Q: A methionine on one helix lies amid leucine and tyrosine side chains at this site. The target is an ArsR family transcriptional regulator from Pseudomonas, and the binder is a nanobody.

Target sequence: MLPLTALANSDRLRLLYLLSQGERNGSDLESMLGIQQPTLSQHLTVLRREELVKTRREGRQVFNRISTPAALAVIQTLYDQFCAGEAP

Starting nanobody: QVQLQESGGGSVQPGGSLTLSCAASGYTSSIHAMGWFRQAPGKENEGVAAISIRTGDTTYADSVKGRFTISRDNAKDTVYLRMNSLKPEDTAIYYCASSLVFSIDKKFYKYWGQGTQVTVSS

Modelled complex:
């Protein structure tokens, strides 16, 4: 079952949309989404609990990614239908 | 749905200045960033400048840093691109675009204006 509660927040959807385009550290997520701590961490905790996002550590940085190919496919479909546009 | 309308384009001599405006309408509460992009003849569309509606942060392409300034009004529905010290290589169609994320990368931009021509020639 897709975790609809995790998707019922516009900032979490923007977070997932961004992560569908590639792995990102917390600093990039804060800047690109305009979301400060601790709110960003709270959203990521929800997404990790629902198994939509996983993390890995590289040095001092923590990188976030969509957890599975199935989750990625669902989020990319939502992106294509509701978020994607075509530059001229 | 978001509609974007550019204005302020025109012809100037090298060294001149222009200010472009972009007015947004429709579901503007969905706009988290706005950006300016340009396409010169025979070249790919490239990011010029972007501004975060949430934070006011700005970013610029290296080719325009120090010459161009992106800004927005207090109502957050209009952004501007002040272009100073214009060069012939700045000649392009300039597009306004809006996004759910703050970035200078065109792939993140969903809604696009019709474009306004800027021509810099002696």

How do they meet?

A: Mostly through the binder's CDR3 loop, where F102 and F108 rest against that methionine, target M32. Numbering is sequential along each chain, not by an antibody scheme. All structures and outcomes here are computed predictions, untested by experiment. Each trial is compared with the best design so far, the parent sequence.

Q: What do the binder mutations S52->N and I104->R do?

A: The predicted effect is positive, and both are kept. N52 in CDR2 brushes target G34, whereas serine has no steady contact. Position 104 in CDR3 has none either way, and binder R54 loses its salt bridge to target D11, so the contacts don't explain the gain.

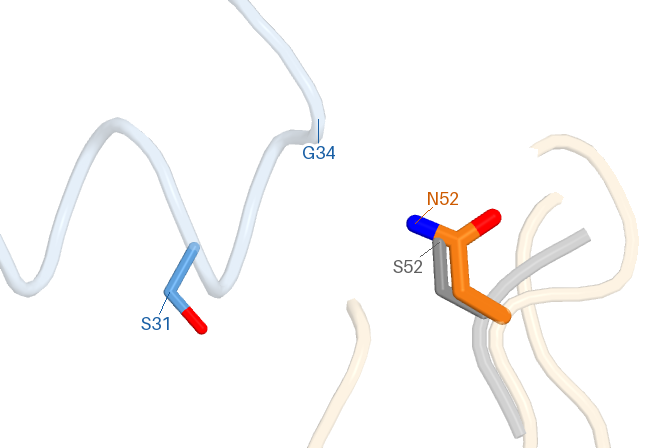
S52->N near target S31 and G34, with the old side chain gray, the new one orange and target residues blue. In every panel, a dashed line is a polar contact in that particular model; a bond that most other predictions lack is treated as absent in the text.

Q: And F102->H with F108->S, in CDR3?

A: The pair comes out far behind in the prediction. In the parent sequence, F102 lies against target M32, and F108 against L18, Q21, M32 and Y79. The variant has no reliable placement, plausibly because polar side chains cover this greasy patch poorly.

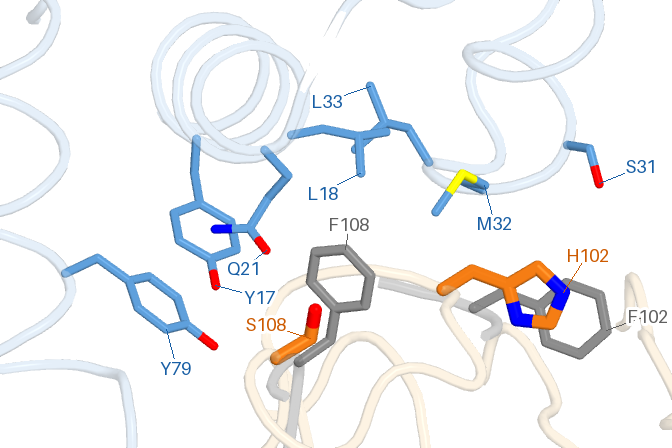
F102->H and F108->S by target L18, M32 and Y79.

Q: What about F102->N with F108->I?

A: This is predicted to be strongly deleterious, and the binding geometry is uncertain. Isoleucine is still hydrophobic, but both rings that meet target M32 are gone. Either loss could be responsible.

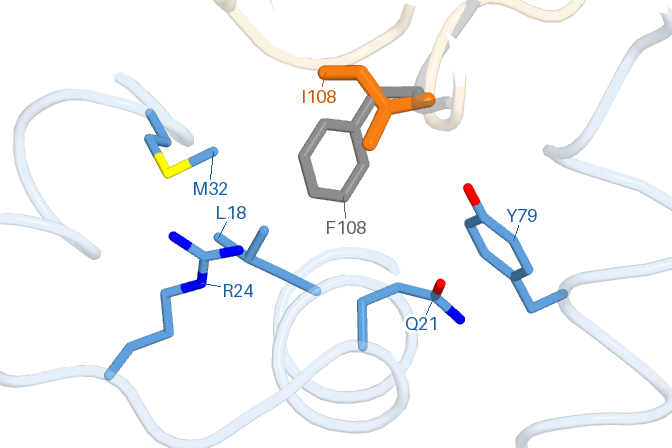
F108->I, laid onto the earlier design's pose, near target L18, Q21 and M32.

Q: How does F108->L fare with K110->D?

A: It is much less likely to bind, by the model, with no dependable pose. Binder K110 in CDR3 normally lies along target F82, C83 and A84 and hydrogen-bonds to the Q81 and A84 backbone. Backbone oxygens at a helix end may disfavor aspartate, though the lost ring could also matter.

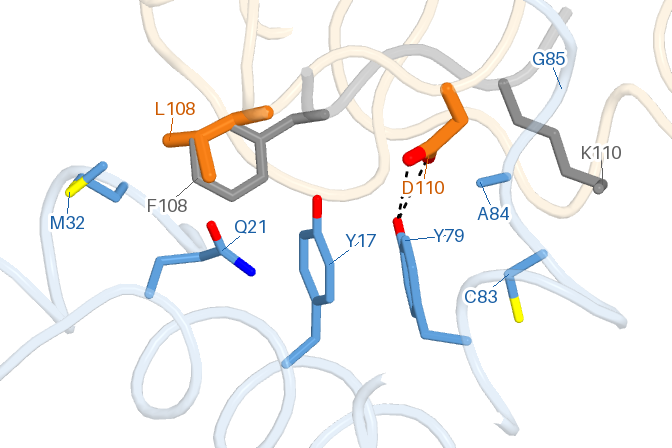
F108->L and K110->D near target M32, Y79 and C83.

Q: What happens with N52->R and F102->M?

A: The predicted effect is negative. R52 gains a hydrogen bond to the target S31 backbone. M102 keeps the backbone hydrogen bond with target M32 but loses the ring's packing there, and binder H32 loses its bond to target R14. Those losses may outweigh the gains.

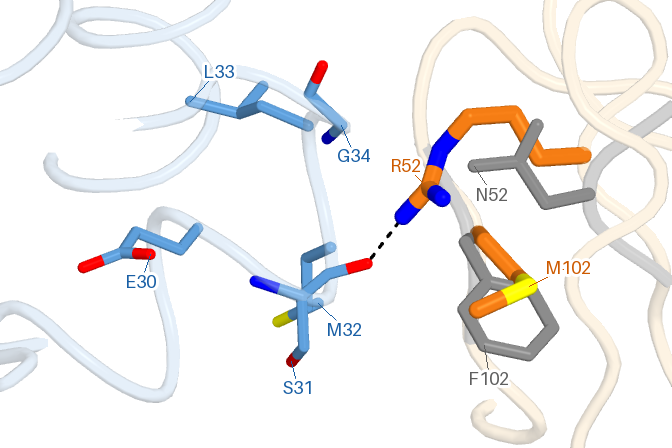
N52->R and F102->M beside target S31, M32 and G34.

Q: And the two lysines together, K107->D and K110->S?

A: That trial is predicted to be very harmful and gives no trustworthy pose. Binder K107 sits near target R24, so an acid might seem to suit it. Losing K110's hold on the helix end may override that, but the mutations aren't separated.

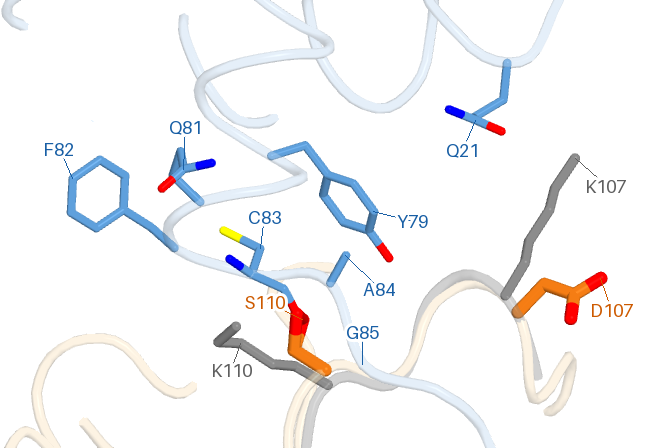
K107->D and K110->S near target Q21, Y79 and F82.

Q: What about K110->R alone?

A: It comes out behind in the prediction. Arginine still lies along target F82 to A84 and bonds to backbone there, but binder Y109 loses its backbone bond with target G85, and binder L100 leaves target Y17. Positive charge alone seems insufficient, and lysine's slimmer tip may fit better.

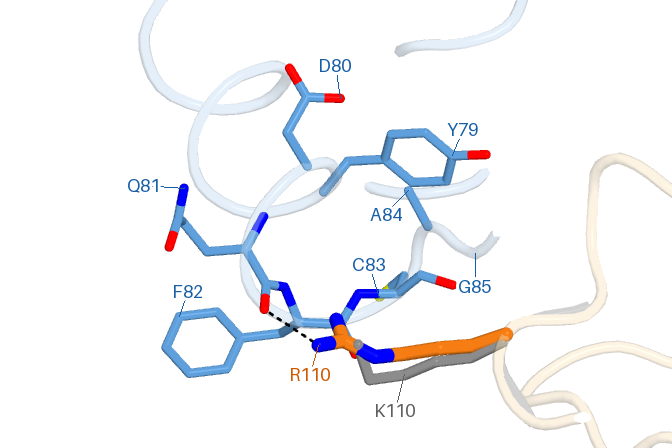
K110->R alongside target Q81 through G85.

Q: What does V101->I do in CDR3?

A: It is predicted to be beneficial and joins the parent sequence. Valine only grazes target M32 and L33, while isoleucine settles against L18 and M32. The extra carbon probably fills space in the hydrophobic patch.

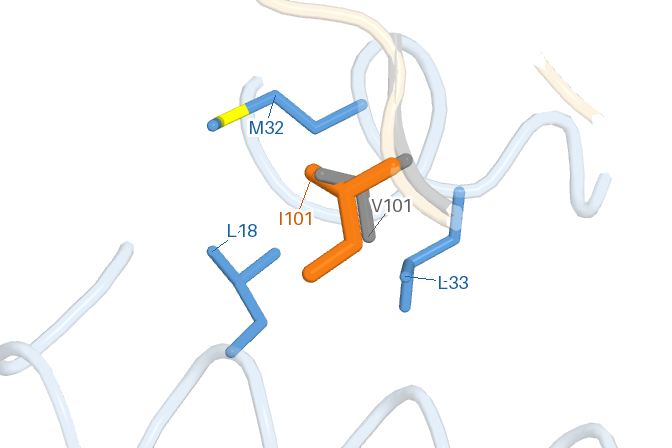
V101->I by target L18, M32 and L33.

Q: And L100->Y with S103->G, in the same loop?

A: The predicted effect is strongly negative. Y100 keeps the backbone hydrogen bond to target R14, but its side chain rests on C83 instead of R14. G103 loses a faint touch on target M32, and binder K107 loses its backbone bond to target Y79. Added bulk or glycine's flexibility may unsettle the loop.

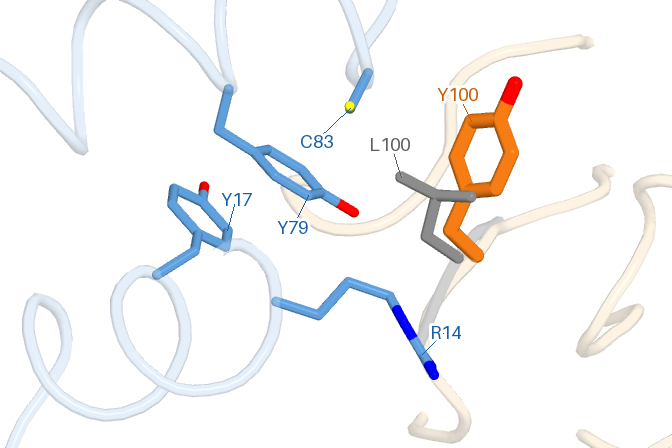
L100->Y among target R14, Y17, Y79 and C83.

Q: How about F102->L with K107->E?

A: The variant falls far behind in the prediction. L102 keeps both the packing and the backbone bond with target M32. E107 keeps the backbone bond to target Y79 but leaves Q21. These small contact changes don't account for so large a drop.

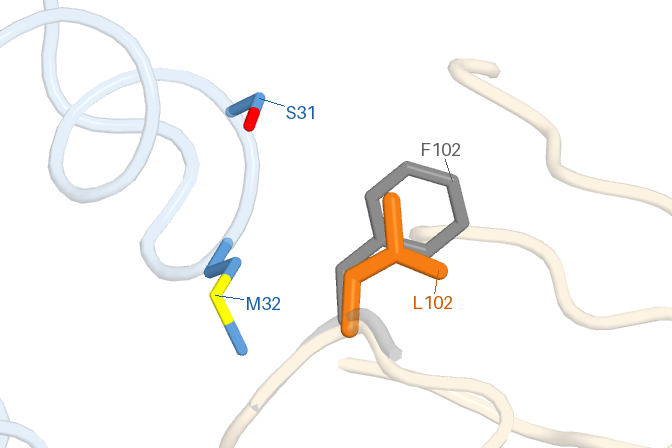
F102->L beside target S31 and M32.

Q: What follows from F102->K with S103->P?

A: By the model, binding becomes much less likely, and no clear arrangement emerges. Lysine puts a charge where a ring meets target M32, and proline may distort the backbone beside the hydrogen bond to that residue.

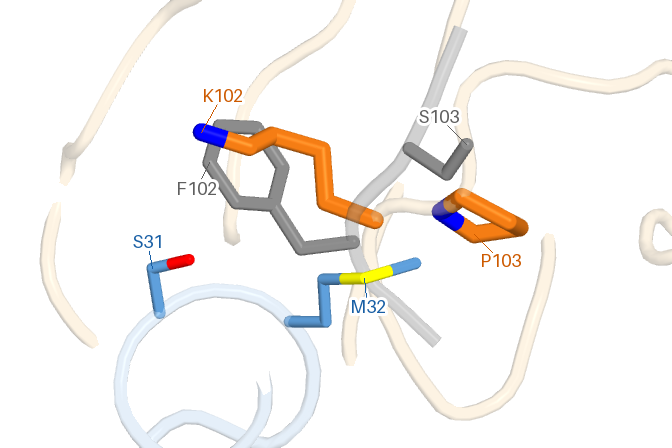
F102->K and S103->P, laid onto the earlier design's pose, near target S31 and M32.

Q: And L100->R by itself?

A: It is predicted to be highly deleterious. Leucine's packing and backbone bond with target R14 give way to a glancing contact with F82, and binder H32 also loses its bond to R14. Repulsion between the arginines is a reasonable inference.

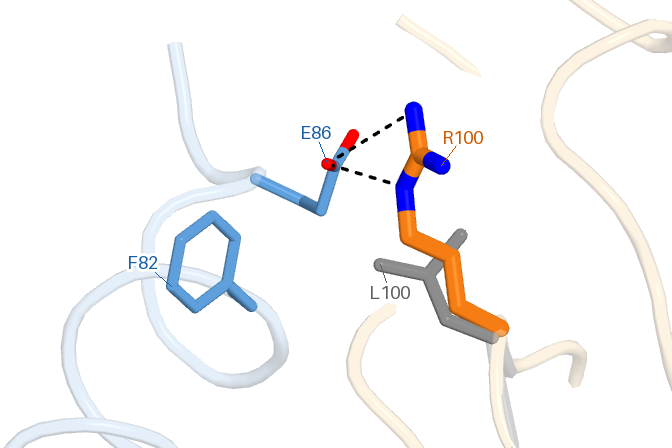
L100->R near target F82 and E86, with the old binder laid onto the new pose.

Q: What about N52->L with Y109->F?

A: The pair is predicted to be harmful. Both positions touch the target only lightly in the parent sequence. L52 now rests against target G34, and F109 in CDR3 forms a backbone bond with target G85, so the contacts leave the decline unexplained.

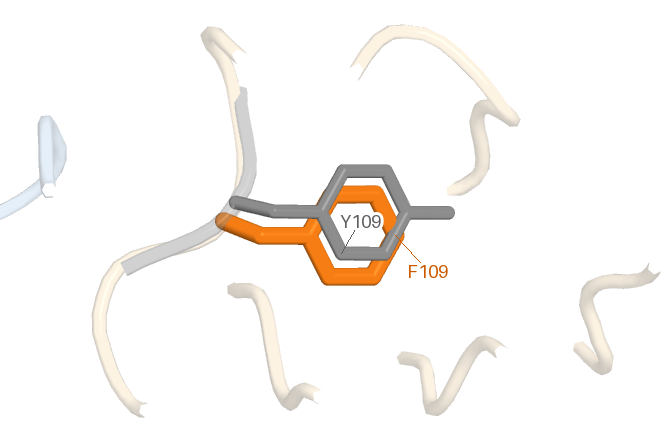
Y109->F, with no target residue close enough to be drawn.

Q: How do L100->D and K110->L fare?

A: They come out far behind in the prediction, without a credible pose. Aspartate might be expected to pair with target R14, but it removes leucine's nonpolar surface. L110 also removes the positive charge by target F82 to A84. Either could contribute.

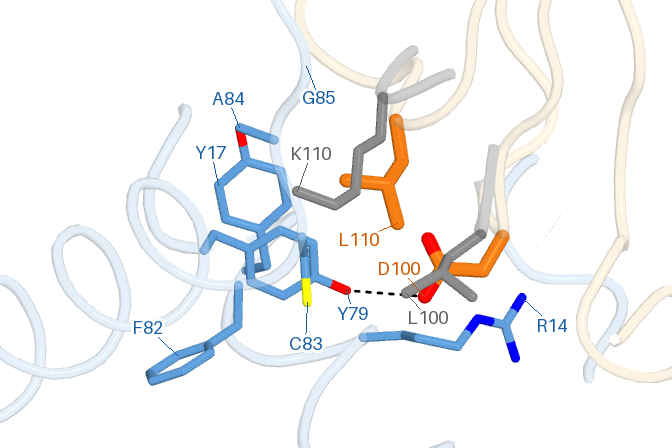
L100->D and K110->L near target R14, Y17 and F82.

Q: And L100->W with I101->N?

A: The predicted effect is large and negative, and the binder's placement is unresolved. Tryptophan may crowd the space by target R14, while asparagine brings a polar group where isoleucine meets target L18 and M32.

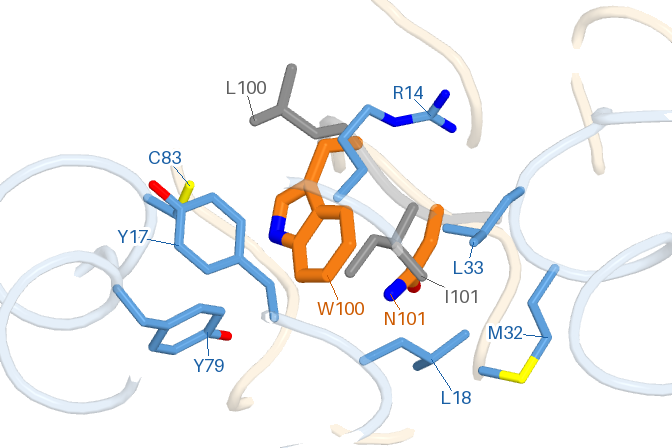
L100->W and I101->N among target R14, L18 and M32.

Q: What happens with F108->W and Y109->H?

A: This trial comes out ahead in the prediction, and both mutations are kept. W108 retains target L18, Q21 and M32 and adds Y17, Y79 and C83, suggesting that the broader ring spans the patch more fully. H109 replaces tyrosine's light touches with a backbone bond to target G85. Neither mutation can be credited alone.

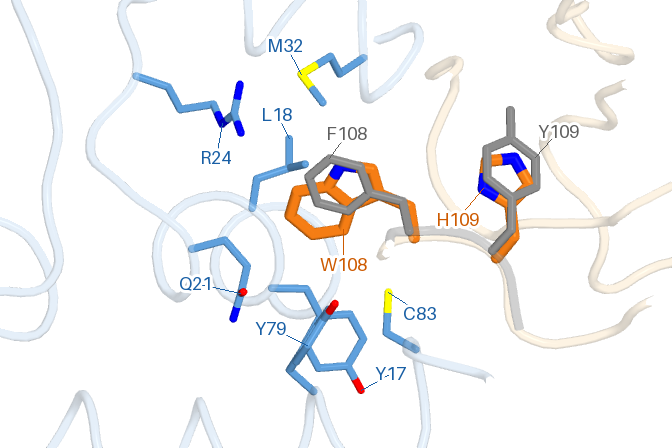
F108->W and Y109->H by target Y17, L18, M32, Y79 and C83.

Q: Which design is best overall?

A: The one carrying S52->N, V101->I, I104->R, F108->W and Y109->H, which is far ahead of the start in the prediction and has a confidently modelled interface.

Final nanobody: QVQLQESGGGSVQPGGSLTLSCAASGYTSSIHAMGWFRQAPGKENEGVAAINIRTGDTTYADSVKGRFTISRDNAKDTVYLRMNSLKPEDTAIYYCASSLIFSRDKKWHKYWGQGTQVTVSS

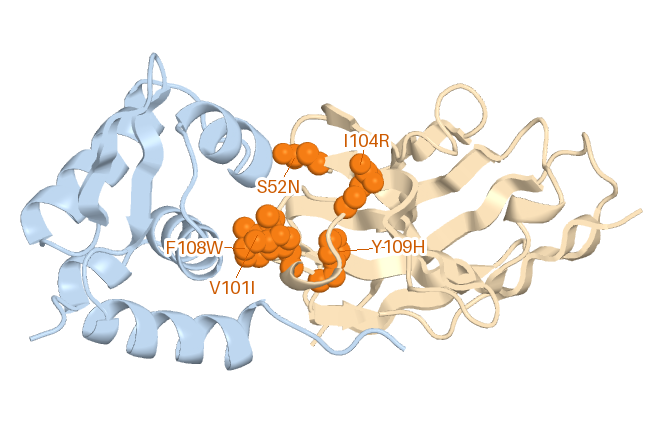
The final complex, with the target pale blue, the binder pale orange and side chains that differ from the start as orange spheres.

Q: So what does this target want from a binder?

A: The predictions favor a CDR3 that covers the hydrophobic surface around target L18, M32 and Y79, using isoleucine at binder 101, phenylalanine at 102 and a large aromatic at 108. They also favor binder L100 against target R14 and binder K110 at the helix end by target F82. Backbone hydrogen bonds from binder 100, 102, 107 and 109 pin the loop, while framework Y95 and W112 meet the target's tail.

Single mutations support the choices at 100, 101 and 110, whereas the evidence at 102 and 108 comes from pairs. The predictions argue against arginine at 100 or 110 and, less directly, against bulky or acidic residues at 100, a polar 101, an acidic 107, and losing either ring or K110. Extra hydrogen bonds at the edge do not by themselves ensure better predicted binding.